The starting design is a 120-residue nanobody directed against phosphoribosyl-AMP cyclohydrolase from Hyphomicrobiales.

Target sequence: MTETIETTRSFEPRFSPDGLIPAIVTDRRTGDVLMFAYMNKEALDETIASGIAHFWSRSRGKLWKKGEESGNLLQVADIRTDCDQDVVWLAADVQGDGVACHTGARSCFYRRVVQRPSGEPALEFADLPSPKETSK

Starting nanobody: QVQLQESGGGLVQAGGSLRLSCAASGSVSSIRVMDWDRQAPGKQRELVATILRDGDTYYADSVKGRFTISRDNAKNTVYLQMNSLKPEDTAVYYCNALAFSEETLFARYWGQGTQVTVSS

The predicted pose of the binder on its target:
Amino acid sequence: MTETIETTRSFEPRFSPDGLIPAIVTDRRTGDVLMFAYMNKEALDETIASGIAHFWSRSRGKLWKKGEESGNLLQVADIRTDCDQDVVWLAADVQGDGVACHTGARSCFYRRVVQRPSGEPALEFADLPSPKETSK
Amino acid sequence: QVQLQESGGGLVQAGGSLRLSCAASGSVSSIRVMDWDRQAPGKQRELVATILRDGDTYYADSVKGRFTISRDNAKNTVYLQMNSLKPEDTAVYYCNALAFSEETLFARYWGQGTQVTVSS
Repeated sequence: MTETIETTRSFEPRFSPDGLIPAIVTDRRTGDVLMFAYMNKEALDETIASGIAHFWSRSRGKLWKKGEESGNLLQVADIRTDCDQDVVWLAADVQGDGVACHTGARSCFYRRVVQRPSGEPALEFADLPSPKETSK
Repeated sequence: QVQLQESGGGLVQAGGSLRLSCAASGSVSSIRVMDWDRQAPGKQRELVATILRDGDTYYADSVKGRFTISRDNAKNTVYLQMNSLKPEDTAVYYCNALAFSEETLFARYWGQGTQVTVSS
């Protein structure tokens, strides 16, 4: 039987020509999107090996361990990939202060696109609420 | 599967010291991260300290300079040395581990907790 990328049981991540794969990070408890970043093969391999989210900084040309300076590490519970394996999705527990964004916001998606009265798009600050601790 | 057992909690005077231990058993080679968390009554659980498999350590700001996490690989035990204790450090302290799992890539395993009470 001929396997396709959609039917294989092999993890065959598809990196872009620049050696990068997009990574979506969600809060394991709520499913909220916390951030988006890029991994190269080294960052993906280190994330799997360590359980700590690592990304590749294109501007600095180096591996970076998310939360290394702040202590707000992303401890990974689950990794999924999409149907053609060109995106990964990390379900993670945010450690430390519980914020995933260097700005101090819980999520890097702390602004929503809204429409001004003039009709043009603008941004409104609206961070995601913290999850309730005493339930699941 | 991983089992964790905390010990070393108790009552101590402010300014005193205490050392917590967390002994791991079962699939200990699967452990990637060991954490100490704490939870005071009526408060949210907070991370206190982390030690990674490579030995890197991280601390909450509230305990930096006072607490030290360390590991004895021969005993599969992680320690939390707590110095200069304050009444605000009063909490149940939980050891927990992030480890490889069959259902998801990782799972988190928790000890039952040990009470630390710091009197004024």

Every structure and binding outcome here is computed, not measured. Residues are numbered sequentially along each chain, without an antibody numbering scheme.

In the binder's CDR1, Arg32 hydrogen-bonds to the backbone of target Ala49, Val33 rests on target Ile52, and Asp35 hydrogen-bonds to target Gln75. In CDR2, Leu52 also meets target Ile52, while Asp56 and Tyr58 engage target Lys65. CDR3 lays Leu105 against target Ile48 and Ile79, and Phe106 against target Gly51, Val76 and Ala77. Binder Arg108 reaches target Gln75 and Asp93.

## Trial 1: V33I, F100I

Set against the starting design, the V33I/F100I variant has superior predicted binding. Binder Ile33 keeps valine's contact with target Ile52 and, one carbon larger, also reaches target Gln75. Binder position 100 only grazes the target before and after.

Elsewhere, binder Thr50 gains a hydrogen bond to target Gln95 and binder Asp54 a salt bridge to target Lys65, while binder Arg108 loses its bridge to target Asp93. Fuller packing at position 33 is a plausible cause, though neither substitution is isolated. Both carry forward.

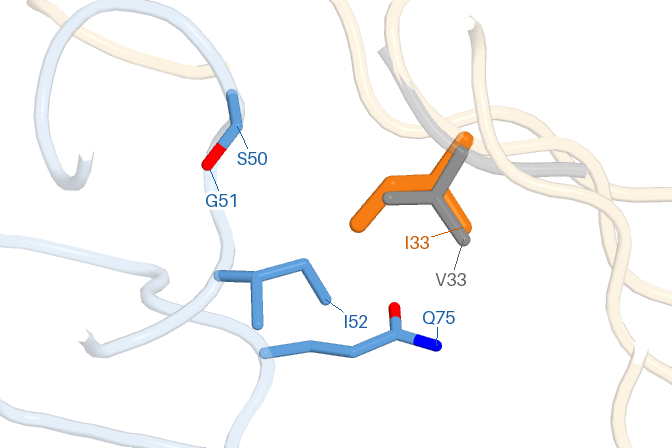
V33I beside target Ile52 and Gln75, with the old side chain in gray, the new one in orange and target residues in blue. Only one of the repeated predictions is pictured each time, with dashes for its possible hydrogen bonds; the description keeps to bonds found in a majority of the models.

## Trial 2: I33Y, I100R

Following I33Y and I100R, predicted affinity decreases sharply from the best design so far. The variant has no reliable placement on the target, so its contacts cannot be read. Tyrosine may be too bulky where binder Ile33 meets target Ile52 and Gln75, and arginine brings a charge near the nonpolar target Ile48. Neither is kept.

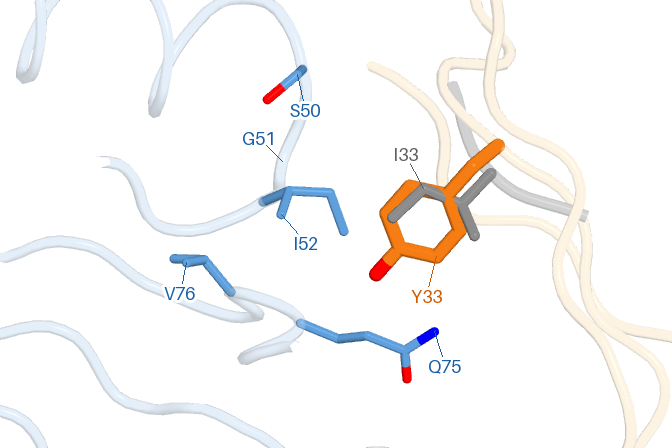
I33Y with target Gly51, Ile52, Gln75 and Val76.

## Trial 3: I33Q

According to the prediction, I33Q makes the binder far worse at holding the target than the best design so far. Isoleucine's packing against target Ile52 and Gln75 gives way to an uncertain binding arrangement. This single substitution suggests that the site needs a compact hydrocarbon surface, which a flexible, polar glutamine supplies poorly. Binder Ile33 stays.

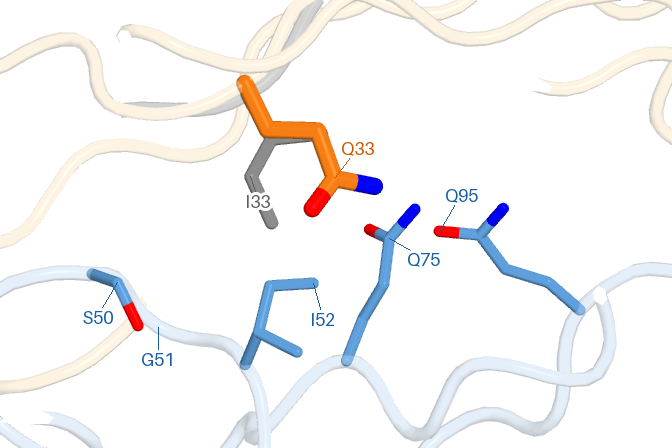
I33Q laid onto the earlier pose, near target Ile52, Gln75 and Gln95.

## Trial 4: I33P, L52Y, Y58I, R108S

Predicted affinity for I33P, L52Y, Y58I and R108S: a steep decline from the best design so far. No dependable complex emerges. Beforehand, binder Ile33 and Leu52 share target Ile52, binder Tyr58 covers target Glu68 and Leu73, and binder Arg108 hydrogen-bonds to target Gln75. Proline may distort the backbone and serine may be too short for that bond, but the causes cannot be separated. All four are dropped.

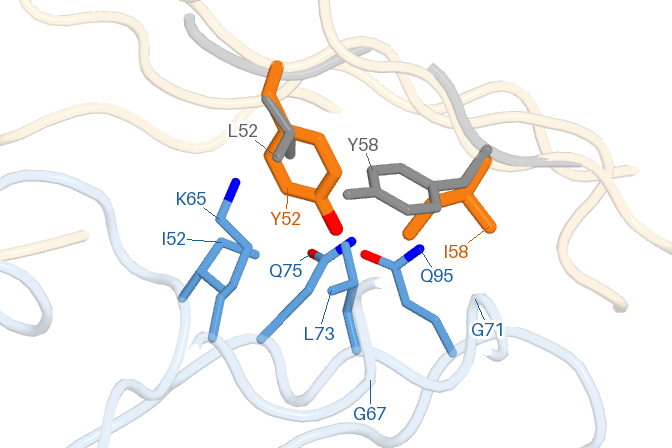
L52Y and Y58I laid onto the earlier pose, with target Ile52, Lys65, Leu73 and Gln95.

## Trial 5: R32Q, L52Y, Y58K, R108H

With R32Q, L52Y, Y58K and R108H, modelled binding goes far below that of the best design so far. The binder's position is again uncertain. The substitutions replace binder Arg32, which bonds to the backbone of target Ala49, along with three of the contact residues changed in trial 4. Lysine at binder position 58 removes a ring from target Leu73 and might repel target Lys65, although any of the four could be responsible. None is retained.

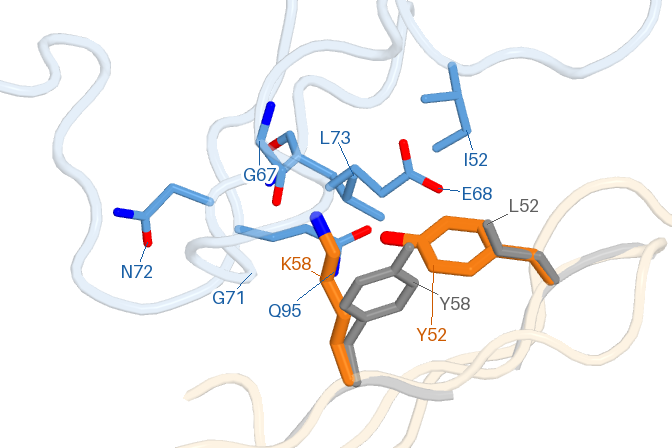
Y58K and L52Y laid onto the earlier pose, with target Ile52, Glu68, Gly71 and Leu73.

## Trial 6: I33V, L98K

Set against the best design so far, the I33V/L98K variant has greatly inferior computed binding. Binder Val33 holds target Ile52 but no longer reaches Gln75. Binder Lys98 exchanges leucine's contact with target Gly51 for a hydrogen bond to the backbone of target Val76.

Nearby, binder Leu105 leaves target Ile79 and binder Phe106 leaves target Ile48. The new bond may not repay the lost packing and the cost of partly burying a charge. Both substitutions are discarded.

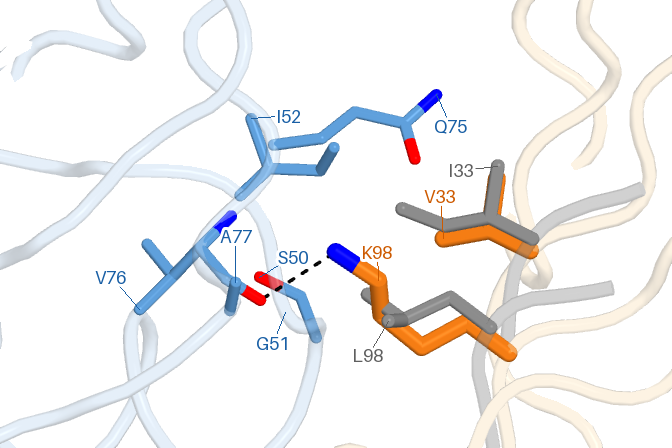
I33V and L98K with target Gly51, Ile52, Gln75 and Val76.

## Trial 7: F106T

Expected affinity following F106T decreases greatly, with the best design so far as reference. Binder Phe106 spans target Ile48, Gly51, Val76, Ala77 and Ile79, a largely nonpolar patch where a helix meets a strand. With threonine, the binder finds no convincing seat. The small, polar side chain probably cannot fill the space the ring occupies, and phenylalanine stays.

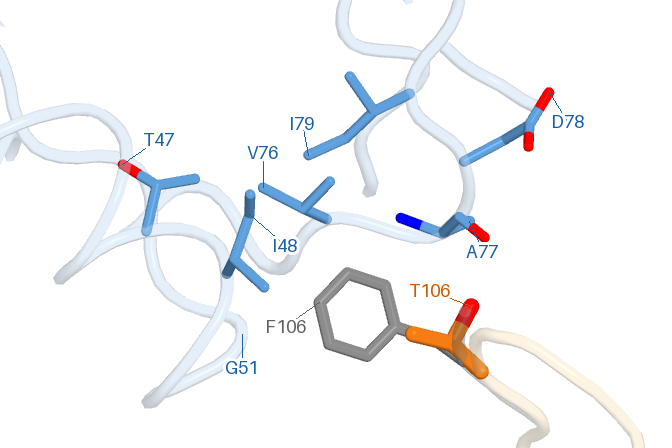
F106T laid onto the earlier pose, among target Ile48, Gly51, Val76, Ala77 and Ile79.

## Trial 8: D56Y, L98R

According to the prediction, D56Y and L98R leave the binder worse at holding the target than the best design so far. Binder Tyr56 gives up aspartate's salt bridge to target Lys65, instead lying against target Glu68 and Leu73 and bonding to the Glu68 backbone. Binder Arg98 trades contact with target Gly51 for a hydrogen bond to target Gln75 and a salt bridge to target Asp93.

The new contacts look attractive, but may be outweighed by the lost bridge or the cost of stripping water from arginine. Neither substitution is kept.

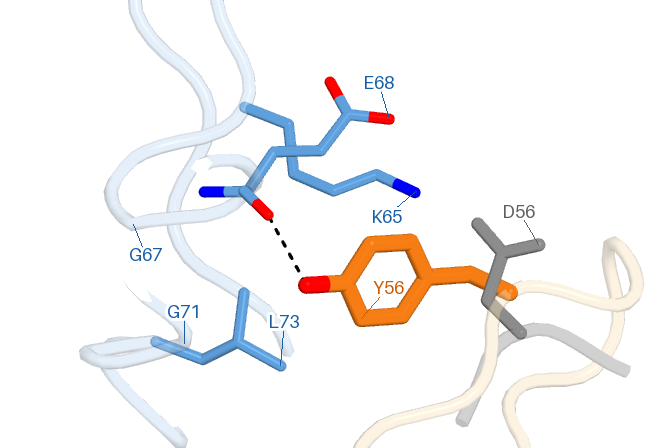
D56Y with target Lys65, Glu68 and Leu73.

## Trial 9: T104S

Predicted affinity for T104S: an improvement over the best design so far. Neither threonine nor serine at this CDR3 position makes lasting contact with the target in this comparison. Binder Arg32 gains a hydrogen bond to the backbone of target Ile48 and binder Phe106 reaches target Asp78, while binder Leu105 leaves target Ile79. Removing a methyl group may let the loop settle differently, but the contacts offer no direct explanation. T104S carries forward.

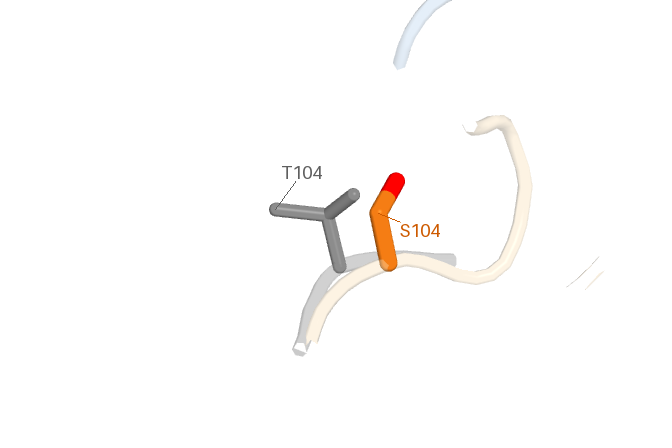
T104S, with no target residue close enough to be drawn.

## Trial 10: V28T, M34V

With V28T and M34V, computed binding goes down from the best design so far. Neither CDR1 position consistently touches the target, before or after. The contacts that binder Arg32 and Phe106 gained in trial 9 disappear, and binder Leu105 returns to target Ile79. An indirect effect on loop shape is possible, though it cannot be assigned to either substitution. The pair is dropped.

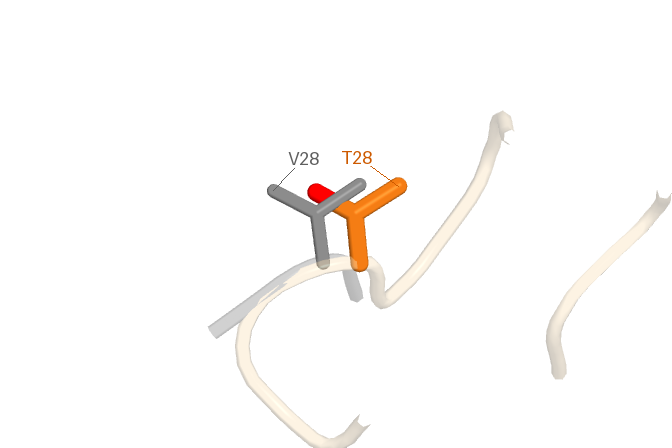
V28T, with no target residue near enough to appear.

## Trial 11: Y58W, L98M, L105I, R108E

Compared with the best design so far, the Y58W/L98M/L105I/R108E variant has far inferior predicted binding. Its placement is too uncertain to describe. Previously, binder Tyr58 lies on target Glu68, Gly71 and Leu73, binder Leu98 on target Gly51, and binder Leu105 on target Ile48. Three substitutions reshape these surfaces, while R108E reverses a charge and removes a hydrogen-bond donor to target Gln75. Any could contribute, and none is kept.

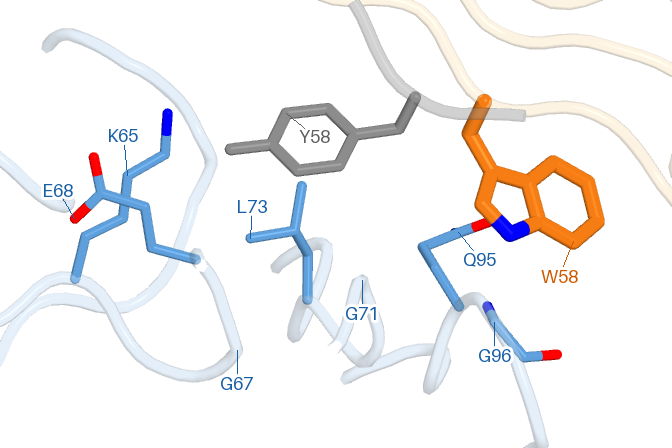
Y58W with target Glu68, Gly71, Leu73 and Gln95.

## Trial 12: D54S, F106N

Following D54S and F106N, modelled affinity decreases steeply from the best design so far. No well-defined complex remains. Serine cannot reproduce the salt bridge from binder Asp54 to target Lys65, and asparagine is a small, polar replacement for the ring against target Val76, Ala77 and Ile79. The result agrees with F106T, although D54S may add to the loss. Both are rejected.

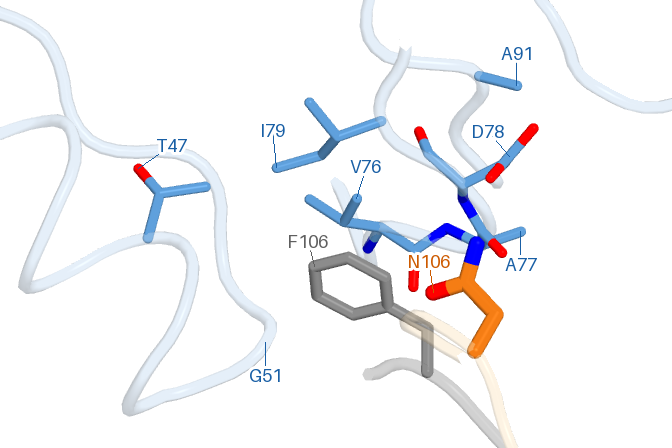
F106N laid onto the earlier pose, with target Gly51, Val76, Ala77, Asp78 and Ile79.

## Trial 13: I33T, D35S, D56N, Y58W

The prediction is that I33T, D35S, D56N and Y58W make the binder much worse at holding the target than the best design so far. The new contacts cannot be assigned with confidence. Threonine adds polarity beside target Ile52, serine shortens a hydrogen-bond partner of target Gln75, asparagine removes a charge paired with target Lys65, and tryptophan enlarges the ring over target Leu73. Several losses may be accumulating, and the set is discarded.

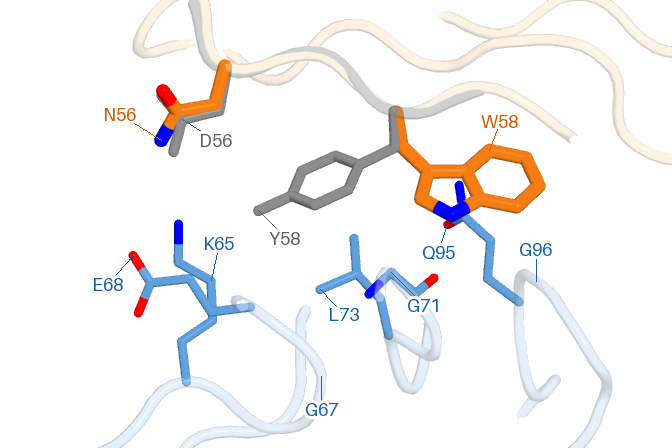
Y58W and D56N laid onto the earlier pose, with target Lys65, Glu68, Gly71 and Leu73.

## Trial 14: M34V, T50N, L98N, E103T

Predicted affinity for M34V, T50N, L98N and E103T: an improvement over the best design so far. Binder Asn50 preserves threonine's hydrogen bond to target Gln95. Binder Asn98 gives up leucine's contact with target Gly51 and only brushes target Val76. Binder positions 34 and 103 still make no persistent contact.

Elsewhere, binder Asp35 and Asp37 gain salt bridges to Lys136 at the target's C-terminus, and binder Arg32 takes over from Phe106 against target Gly51. The bridges may explain the gain, but no single substitution can be credited. All four carry forward, including M34V, which was part of a losing pair in trial 10.

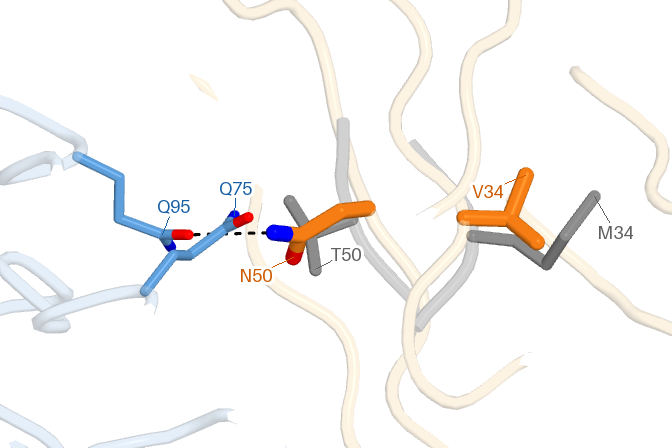
T50N and M34V with target Gln75 and Gln95.

## Trial 15: L52W

With L52W, expected binding goes down sharply from the best design so far. Binder Trp52 keeps leucine's contacts with target Ile52 and Leu73 and adds target Lys65. However, the salt bridges to target Lys136 vanish, and binder Arg32 loses its packing against target Ala49. The large indole may shift the binder, gaining local contact at the expense of the wider fit. Leucine stays.

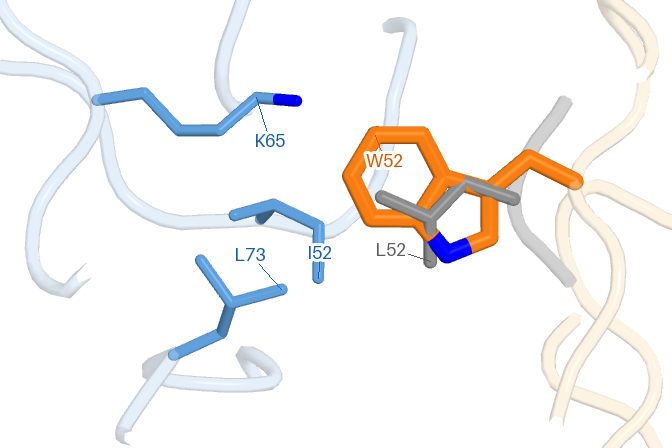
L52W with target Ile52, Lys65 and Leu73.

## Trial 16: Y58S

Set against the best design so far, the Y58S variant has inferior predicted binding. Binder Ser58 hydrogen-bonds to target Gln95 but no longer covers target Gly71 and Leu73. Binder Leu52 also leaves target Leu73, and the bridges to target Lys136 are lost. The ring's packing appears to be worth more than the new hydrogen bond, and tyrosine stays.

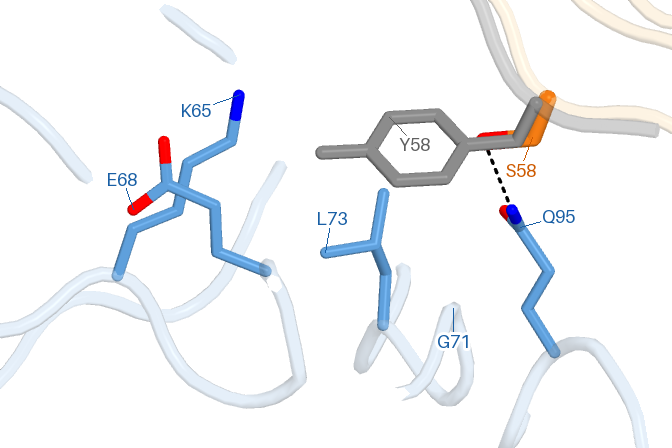
Y58S with target Gly71, Leu73 and Gln95.

## Final design

The overall best is the design from trial 14, carrying V33I, M34V, T50N, L98N, F100I, E103T and T104S. Its predicted binding is far better than the starting design's, and its interface is modelled with confidence.

Final nanobody: QVQLQESGGGLVQAGGSLRLSCAASGSVSSIRIVDWDRQAPGKQRELVANILRDGDTYYADSVKGRFTISRDNAKNTVYLQMNSLKPEDTAVYYCNANAISETSLFARYWGQGTQVTVSS

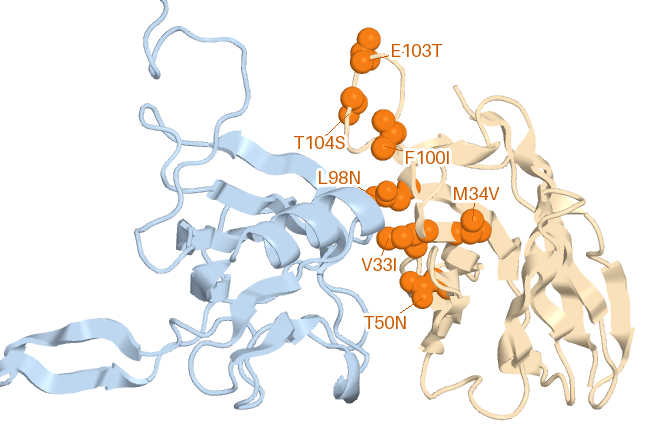
The whole final complex, with the target in pale blue, the binder in pale orange and side chains that differ from the start as orange spheres.

## What the predictions favor

The predictions favor well-fitted hydrophobic side chains at four binder positions, each supported by a single substitution. These are a compact, branched Ile33 against target Ile52 and Gln75, a medium-sized Leu52 across target Ile52 and Leu73, an aromatic Tyr58 over target Gly71 and Leu73, and an aromatic Phe106 along target Val76 to Ile79.

Around them, the favored design has polar partners whose individual worth is untested. Binder Asp54 and Asp56 pair with target Lys65, and binder Asp35 and Asp37 with target Lys136. Hydrogen bonds join binder Asp35 and Arg108 to target Gln75, binder Asn50 to target Gln95, and binder Arg32 to the backbone of target Ile48.

On the binder, the predictions disfavor polar glutamine at 33, bulky tryptophan at 52, and small polar residues at 58 or 106. Positive charge at 98 is also suspect, though tried only in combination. They favor preserving the hydrophobic core and making modest changes around it, such as serine at 104, over trading established packing for an extra hydrogen bond.